Biochemist: The site on LSm8, a eukaryotic U6 snRNA-associated Sm-like protein, combines an exposed strand edge, greasy side chains and scattered charges of both signs. How does a 75-residue minibinder cover that surface without stranding polar groups?

The target is: MSLADFVEQKVQVITNDGRVVLGLLRGFDHTTNLILSDSVERIISLDQDTETIPLGVYLLRGENVAIVGLVNESLDADIDWEKIRGESIPDILH

The starting binder is: SKRYATLIIPLPLKKGESIEDVLEKNKDLIKEEIREGLKFLKSFGLKGIPVRITPYERKGFVHVQVTIAIWPLNQ

Here is the predicted structure of the unmutated complex.
Amino acid sequence: MSLADFVEQKVQVITNDGRVVLGLLRGFDHTTNLILSDSVERIISLDQDTETIPLGVYLLRGENVAIVGLVNESLDADIDWEKIRGESIPDILH
Amino acid sequence: SKRYATLIIPLPLKKGESIEDVLEKNKDLIKEEIREGLKFLKSFGLKGIPVRITPYERKGFVHVQVTIAIWPLNQ
Repeated sequence: MSLADFVEQKVQVITNDGRVVLGLLRGFDHTTNLILSDSVERIISLDQDTETIPLGVYLLRGENVAIVGLVNESLDADIDWEKIRGESIPDILH
Repeated sequence: SKRYATLIIPLPLKKGESIEDVLEKNKDLIKEEIREGLKFLKSFGLKGIPVRITPYERKGFVHVQVTIAIWPLNQ
């Protein structure tokens, strides 16, 4: 799937500096710059619950984009982000 | 009402460096990243003006958070 298929859908972005950002993909260009709306950052820590910070409209430079994926709304709704500790997203499915 | 966009520029922080050290050493890069962000906004039909720059340290990086006021471009 291409980024064009993700436009107007909720995405998860992993940045090169390790941030996890979720938001509605409003647009992109061929250098993978992204503009997201209704965005949040999830801060995952070893020693405290995952923190969610609202970012609103978020401009993400393509040089910092590592991974873009669609958010599975059903699966995401089952995850209690407030209780997650650690650095691995697959481990939080439990 | 006013709309804002957020841009974050992550800058590596070496042991013994202060936030101020990282900002000074990277000041030209920060200006370039802001300019490129504004250019990208313009490609989406948006005028952007940086209104606040907030540096903070997290996980081995100084994050330079830039708050950008945005409007639709006039025709």

Structural biologist: All the structures and outcomes here are a model's predictions, and none is a laboratory measurement. The binder's first strand pairs with the target's edge, with backbone hydrogen bonds from binder T6 to target V57 and L59. Its helix lies across the neighboring surface, and its other strands reach toward target D17 and R19.

Biochemist: What happens with R52E, in the binder's second strand?

Structural biologist: It ranks better and becomes the current lead. Neither side chain keeps a stable contact with the target, so the interface offers no direct explanation for the benefit of reversing this charge.

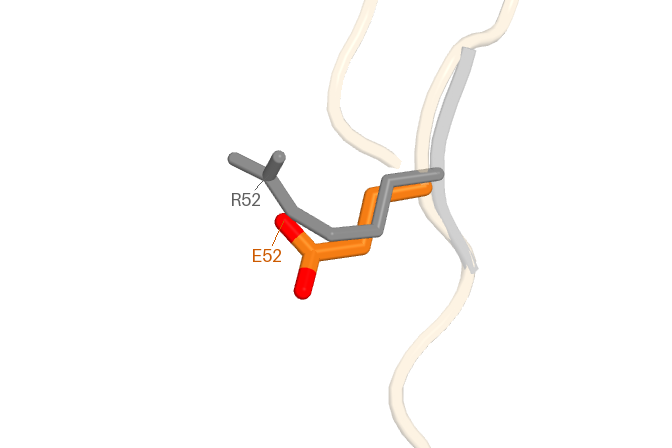
Binder replacement R52E has no target residue near enough to draw; close-ups show old side chains in gray, new ones in orange and target residues in blue. Only one of the repeated predictions is pictured each time, with dashes for its possible hydrogen bonds; the discussion ignores those that don't recur across predictions.

Biochemist: And F44Q, in the helix?

Structural biologist: The calculation favors it, so it is carried forward. Phenylalanine rested against target R26, G27 and I35. Glutamine keeps the G27 contact and hydrogen-bonds to the backbone of target F28, although binder T6 loses a bond to the backbone of target L55. An amide may suit this spot because it can satisfy exposed backbone, which a phenyl ring cannot.

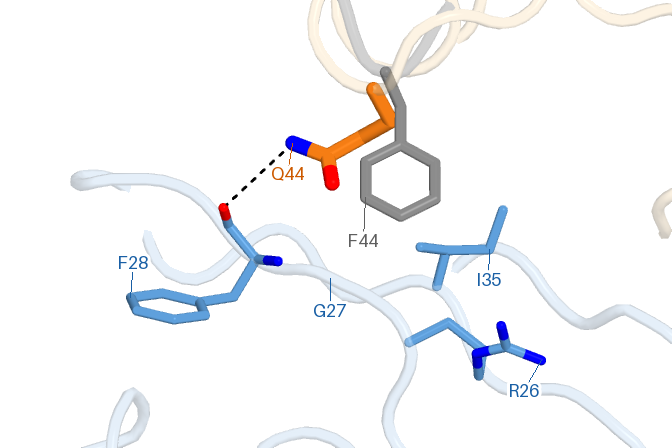
Binder F44Q is shown with target R26, G27, F28 and I35.

Biochemist: What about adding a methyl group to the helix with G37A?

Structural biologist: It is predicted to be tolerated, without displacing the current lead. Glycine grazes target L59 and R61, and alanine only R61. Target L59 gains contact with binder A5 and loses it with binder F40, perhaps an even trade.

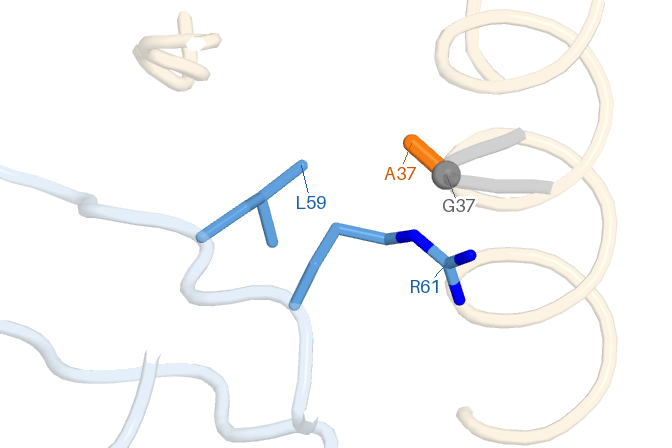
Binder G37A is shown with target L59 and R61.

Biochemist: How does F61Y fare, in the third strand?

Structural biologist: It ranks about the same and is not kept. Both rings lie against target D17, and the added hydroxyl finds no partner in this mutant.

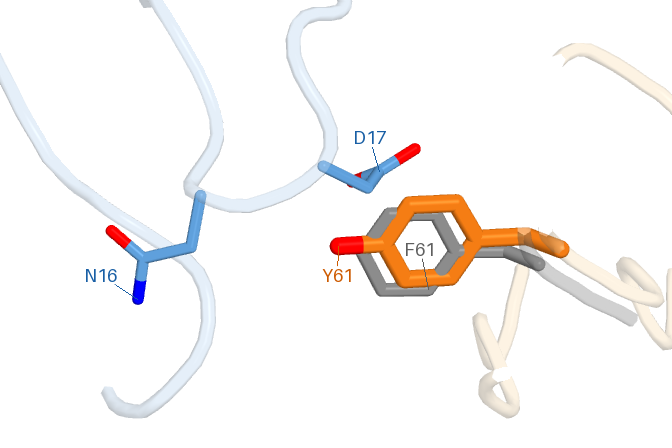
Binder F61Y is shown with target N16 and D17.

Biochemist: Does shortening a helix side chain with E33D matter?

Structural biologist: The prediction is essentially unchanged, and glutamate stays. Aspartate preserves the salt bridge to target R61 and also nestles against it, while remaining near the like-charged target E63. Either acid seems able to reach the arginine.

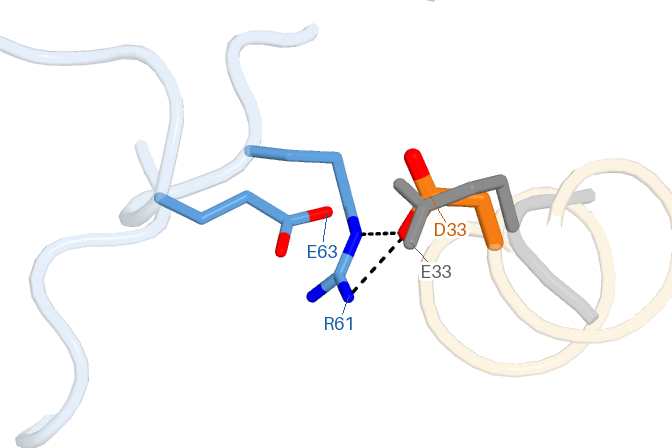
Binder E33D is shown with target R61 and E63.

Biochemist: What does F61R do?

Structural biologist: It comes out level, so the current lead stands. You might expect a salt bridge with target D17, but arginine merely leans on that residue, as phenylalanine did.

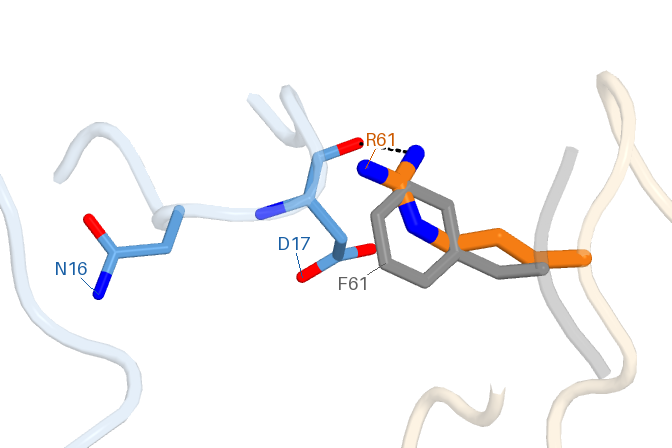
Binder F61R is shown with target N16 and D17.

Biochemist: And Y4F, in the first strand?

Structural biologist: The ranking hardly moves, and tyrosine is retained. Either ring only brushes target V57, so the hydroxyl appears to contribute little to the interface.

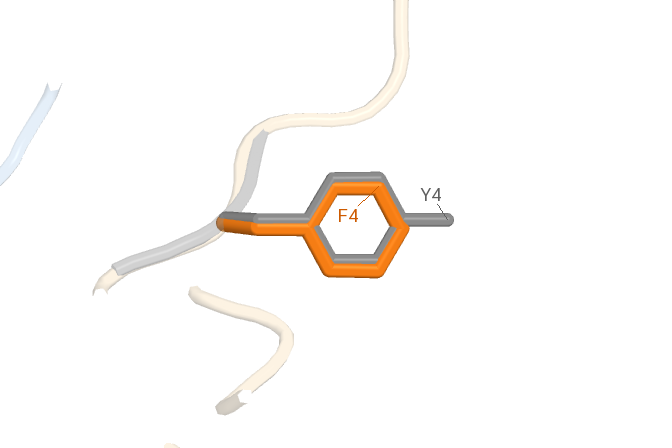
Binder Y4F is shown with no target residue close enough to draw.

Biochemist: What about its neighbor, with A5I?

Structural biologist: That mutant is a poorer predicted binder and is dropped. Alanine touches target V57, whereas isoleucine also reaches I35, Y58 and L59. But binder L7 loses target L59, and binder Y56 loses a hydrogen bond to target R19. Despite some new contacts elsewhere, the extra bulk may disturb the seating of the paired strands.

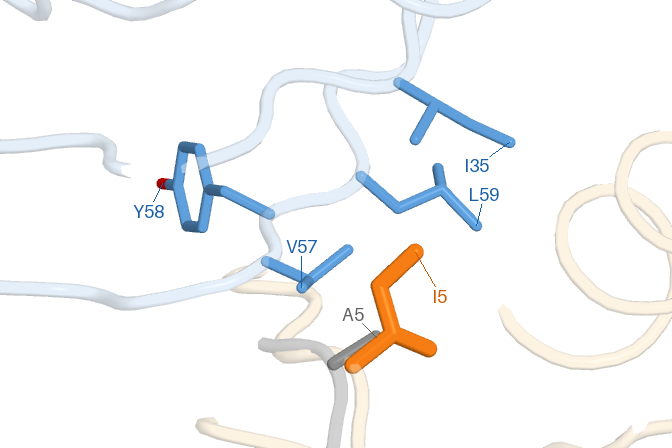
Binder A5I is shown with target I35, V57, Y58 and L59.

Biochemist: How is the charge reversal E33R received?

Structural biologist: It falls far behind in the prediction, so glutamate remains. Arginine forms a salt bridge with target E63, but puts a positive charge against target R61, the glutamate's former partner. Binder E36 picks up a bridge to R61, while binder P10 loses target N64. Since both acids work at position 33, I infer that complementing R61 matters more there than complementing E63.

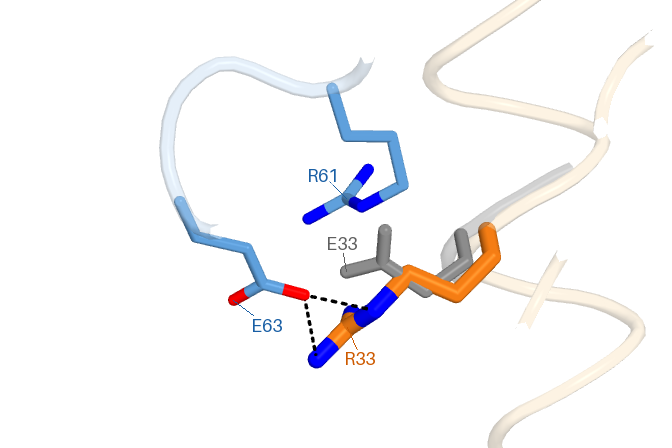
Binder E33R is shown with target R61 and E63.

Biochemist: And L46E, in the second strand?

Structural biologist: The calculation is indifferent, and it is not adopted. Leucine only skims target I35, and glutamate has no persistent contact, so there was probably little to lose.

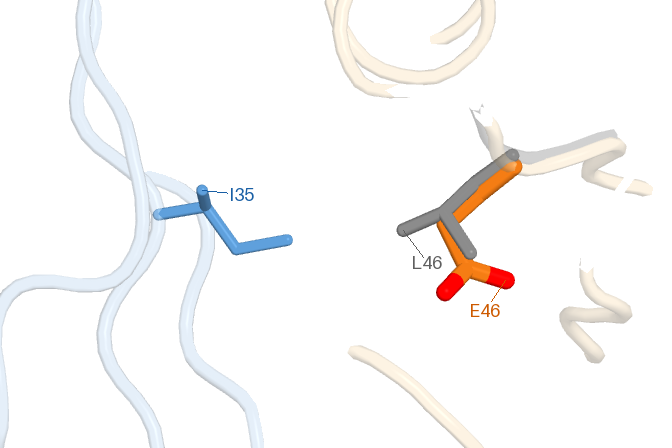
Binder L46E is shown with target I35.

Biochemist: What happens when R3E, L29Y and F61Y come together?

Structural biologist: This mutant comes out ahead in the prediction, and all three replacements enter the current lead. Binder E3 settles against target V57, which arginine only grazed. In the helix, Y29 hydrogen-bonds to target E63, where leucine had no lasting contact. Binder Y61 stays against target D17 and now hydrogen-bonds to target D91. Tyrosine hydroxyls are good donors to carboxylates, but no single replacement can be credited, and F61Y alone made no difference earlier.

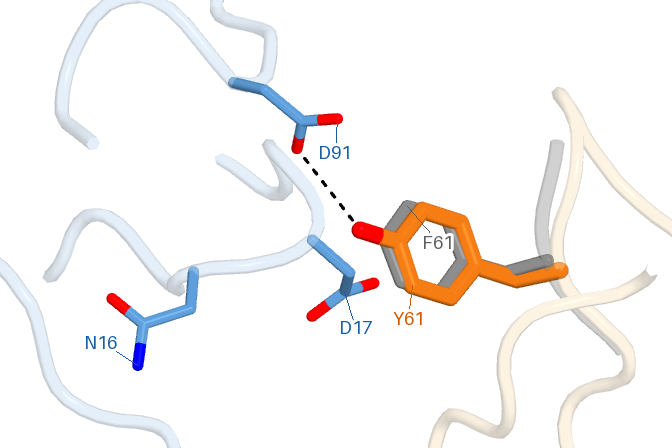
Binder F61Y is shown with target N16, D17 and D91.

Biochemist: What about E3K, L7I and Y56H together?

Structural biologist: They rank far worse and are discarded. Binder K3 loses target V57, while I7 still touches target L59, as leucine did. In the second strand, the shorter H56 lacks tyrosine's hydrogen bond to target R19. Binder H63 also switches its hydrogen bond from target R19 to D17. A looser hold on R19 could contribute, but the three effects cannot be separated.

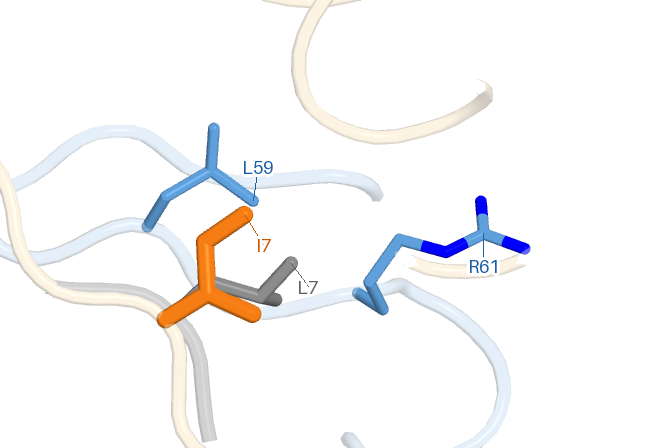
Binder L7I is shown with target L59 and R61.

Biochemist: How does L41K do, in the helix?

Structural biologist: It is predicted to be severely damaging, so leucine stays. Lysine still touches target L59, but brings a charge to a greasy surface, where shedding water is probably costly. Binder F40 loses L59 and binder E3 loses target V57, and new contacts from binder A5 and Q44 apparently do not compensate.

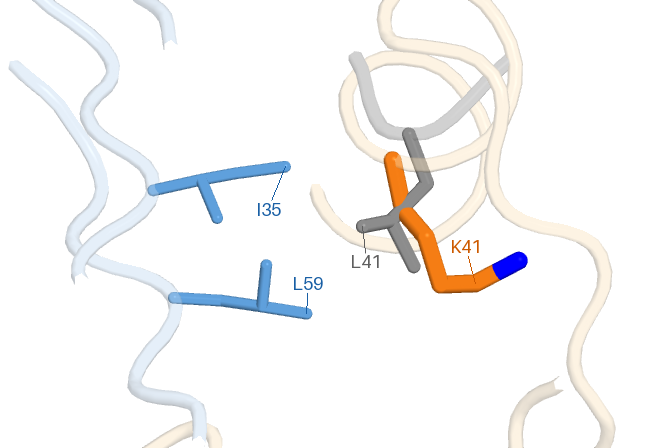
Binder L41K is shown with target I35 and L59.

Biochemist: And F40L, next door?

Structural biologist: The calculation disfavors it, and the current lead is unchanged. Phenylalanine spans target F28, D29, N33, L34, I35 and L59, while leucine keeps only N33, I35 and L59. Binder Q44 also loses target G27 and its bond to the F28 backbone. Leucine is hydrophobic, but seems too small to fill the space the ring occupies.

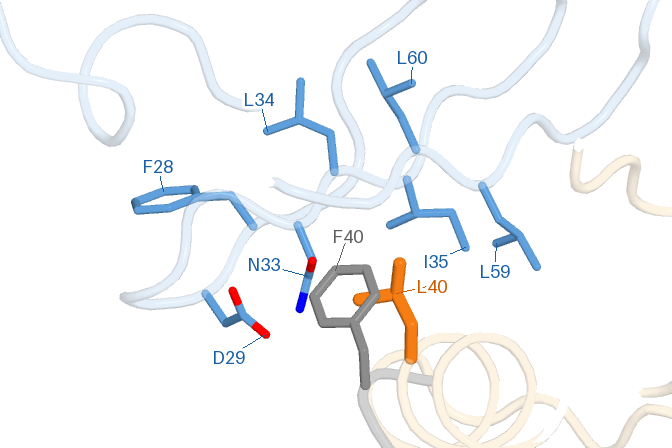
Binder F40L is shown with target F28, D29, N33, L34, I35, L59 and L60.

Biochemist: What comes of combining E3M, F40H and Y61W?

Structural biologist: The result is a much poorer predicted binder, and none is kept. Binder M3 lets go of target V57. Binder H40 retains target N33, L34 and I35 but loses F28, D29 and L59, and binder Q44 again loses its backbone partner. Binder W61 still meets target D17, without the bond to D91. The smaller, more polar ring at position 40 is a plausible culprit, though it is not tested alone.

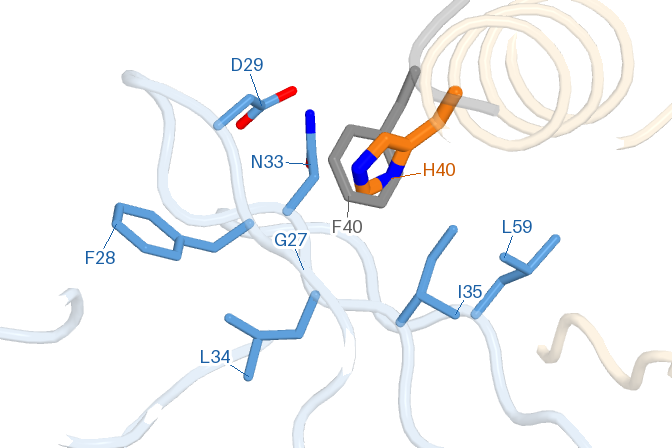
Binder F40H is shown with target G27, F28, D29, N33, L34, I35 and L59.

Biochemist: And Y4H with A5L and E36F?

Structural biologist: That set is strongly disfavored by the calculation and left behind. Binder H4 skims target V57 much as tyrosine did. Binder L5 reaches past V57 to target Y58 and L59, and F36, in the helix, adds target N33 to the existing R61 contact. Meanwhile binder F40 loses target F28 and L34, and binder E3 loses V57. The larger side chains may crowd out established contacts, echoing A5I, although the blame cannot be apportioned.

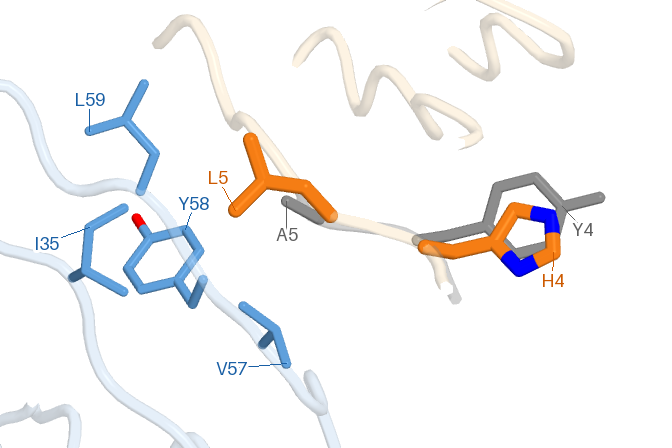
Binder A5L and Y4H are shown with target I35, V57, Y58 and L59.

Biochemist: What about I8W, G37W and F40Y together?

Structural biologist: They rank much worse and are set aside. The model cannot place this mutant reliably, so its contacts cannot be read. In the current lead, binder I8 rests on target R19 and Y58, G37 sits near target L59 and R61, and F40 fills the neighboring patch. Enlarging all three may overfill the interface, but that is conjecture.

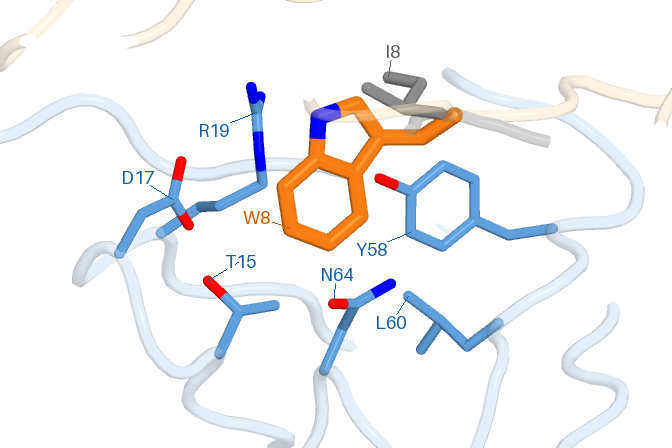
Binder I8W is shown with target T15, D17, R19, Y58, L60 and N64.

Biochemist: What does F40Y do by itself?

Structural biologist: It lands far behind in the prediction, so phenylalanine stays. Tyrosine keeps most of the ring's contacts and hydrogen-bonds to the backbone of target G27 and N33, but loses target F28. Binder Q44 gives up G27 and its bond to F28, and binder Y61 loses its bond to target D91. Accommodating the hydroxyl may shift the binder at a cost the new bonds do not repay.

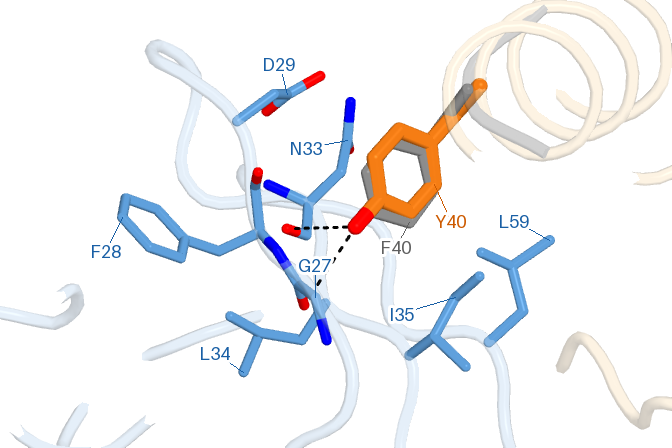
Binder F40Y is shown with target G27, F28, D29, N33, L34, I35 and L59.

Biochemist: And the combination of P10D, Y29F and Q44E?

Structural biologist: It is predicted to be highly damaging and is not carried forward. In the first strand, proline lay against target D17 and N64. Aspartate gains a salt bridge to target R19 and a hydrogen bond to N64, but sits beside the negative D17. Binder F29 has no hydroxyl for target E63. Binder E44 touches target G27 and I35 but loses the F28 backbone bond, perhaps because a carboxylate cannot donate as an amide does. Binder Y61 loses target D91 too. Any of these changes could contribute.

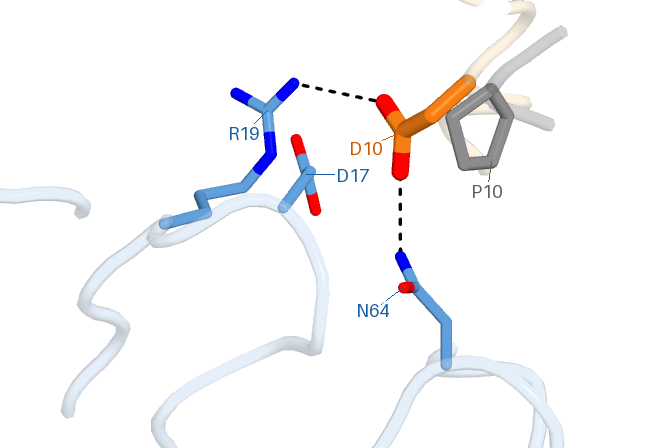
Binder P10D is shown with target D17, R19 and N64.

Biochemist: Which design is best overall?

Structural biologist: The one carrying R3E, L29Y, F44Q, R52E and F61Y. It ranks far better than the start, and its interface is predicted with confidence.

Its sequence is: SKEYATLIIPLPLKKGESIEDVLEKNKDYIKEEIREGLKFLKSQGLKGIPVEITPYERKGYVHVQVTIAIWPLNQ

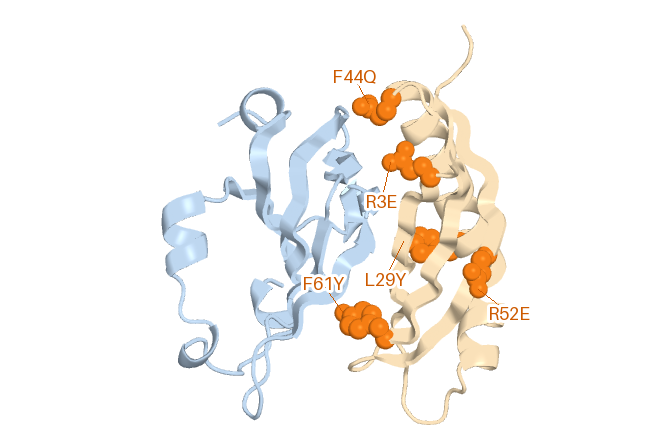
The final complex shows the target in pale blue, the binder in pale orange and side chains that differ from the start as orange spheres.

Biochemist: So what does this target want from a binder?

Structural biologist: The predictions favor a strand paired with target V57 and L59 through the backbone of binder T6, with a small alanine at binder position 5 and nonpolar L7, I8 and P10 alongside. On the helix, they favor phenylalanine at 40 against the patch around target I35, leucine at 41 against target L59, glutamine at 44 for the target F28 backbone, and an acid at 33 facing target R61.

Around that core, the best design has binder Y29, Y56 and Y61 hydrogen-bonding to target E63, R19 and D91, respectively, and binder E3 against target V57. Their support comes only from combined replacements. Glutamate at binder position 52 is favored for reasons the contacts leave open.

The calculations argue against extra bulk at binder position 5, positive charge at 33 or 41, and shrinking or hydroxylating the ring at 40. A new contact is a poor bargain here when it unsettles those around it.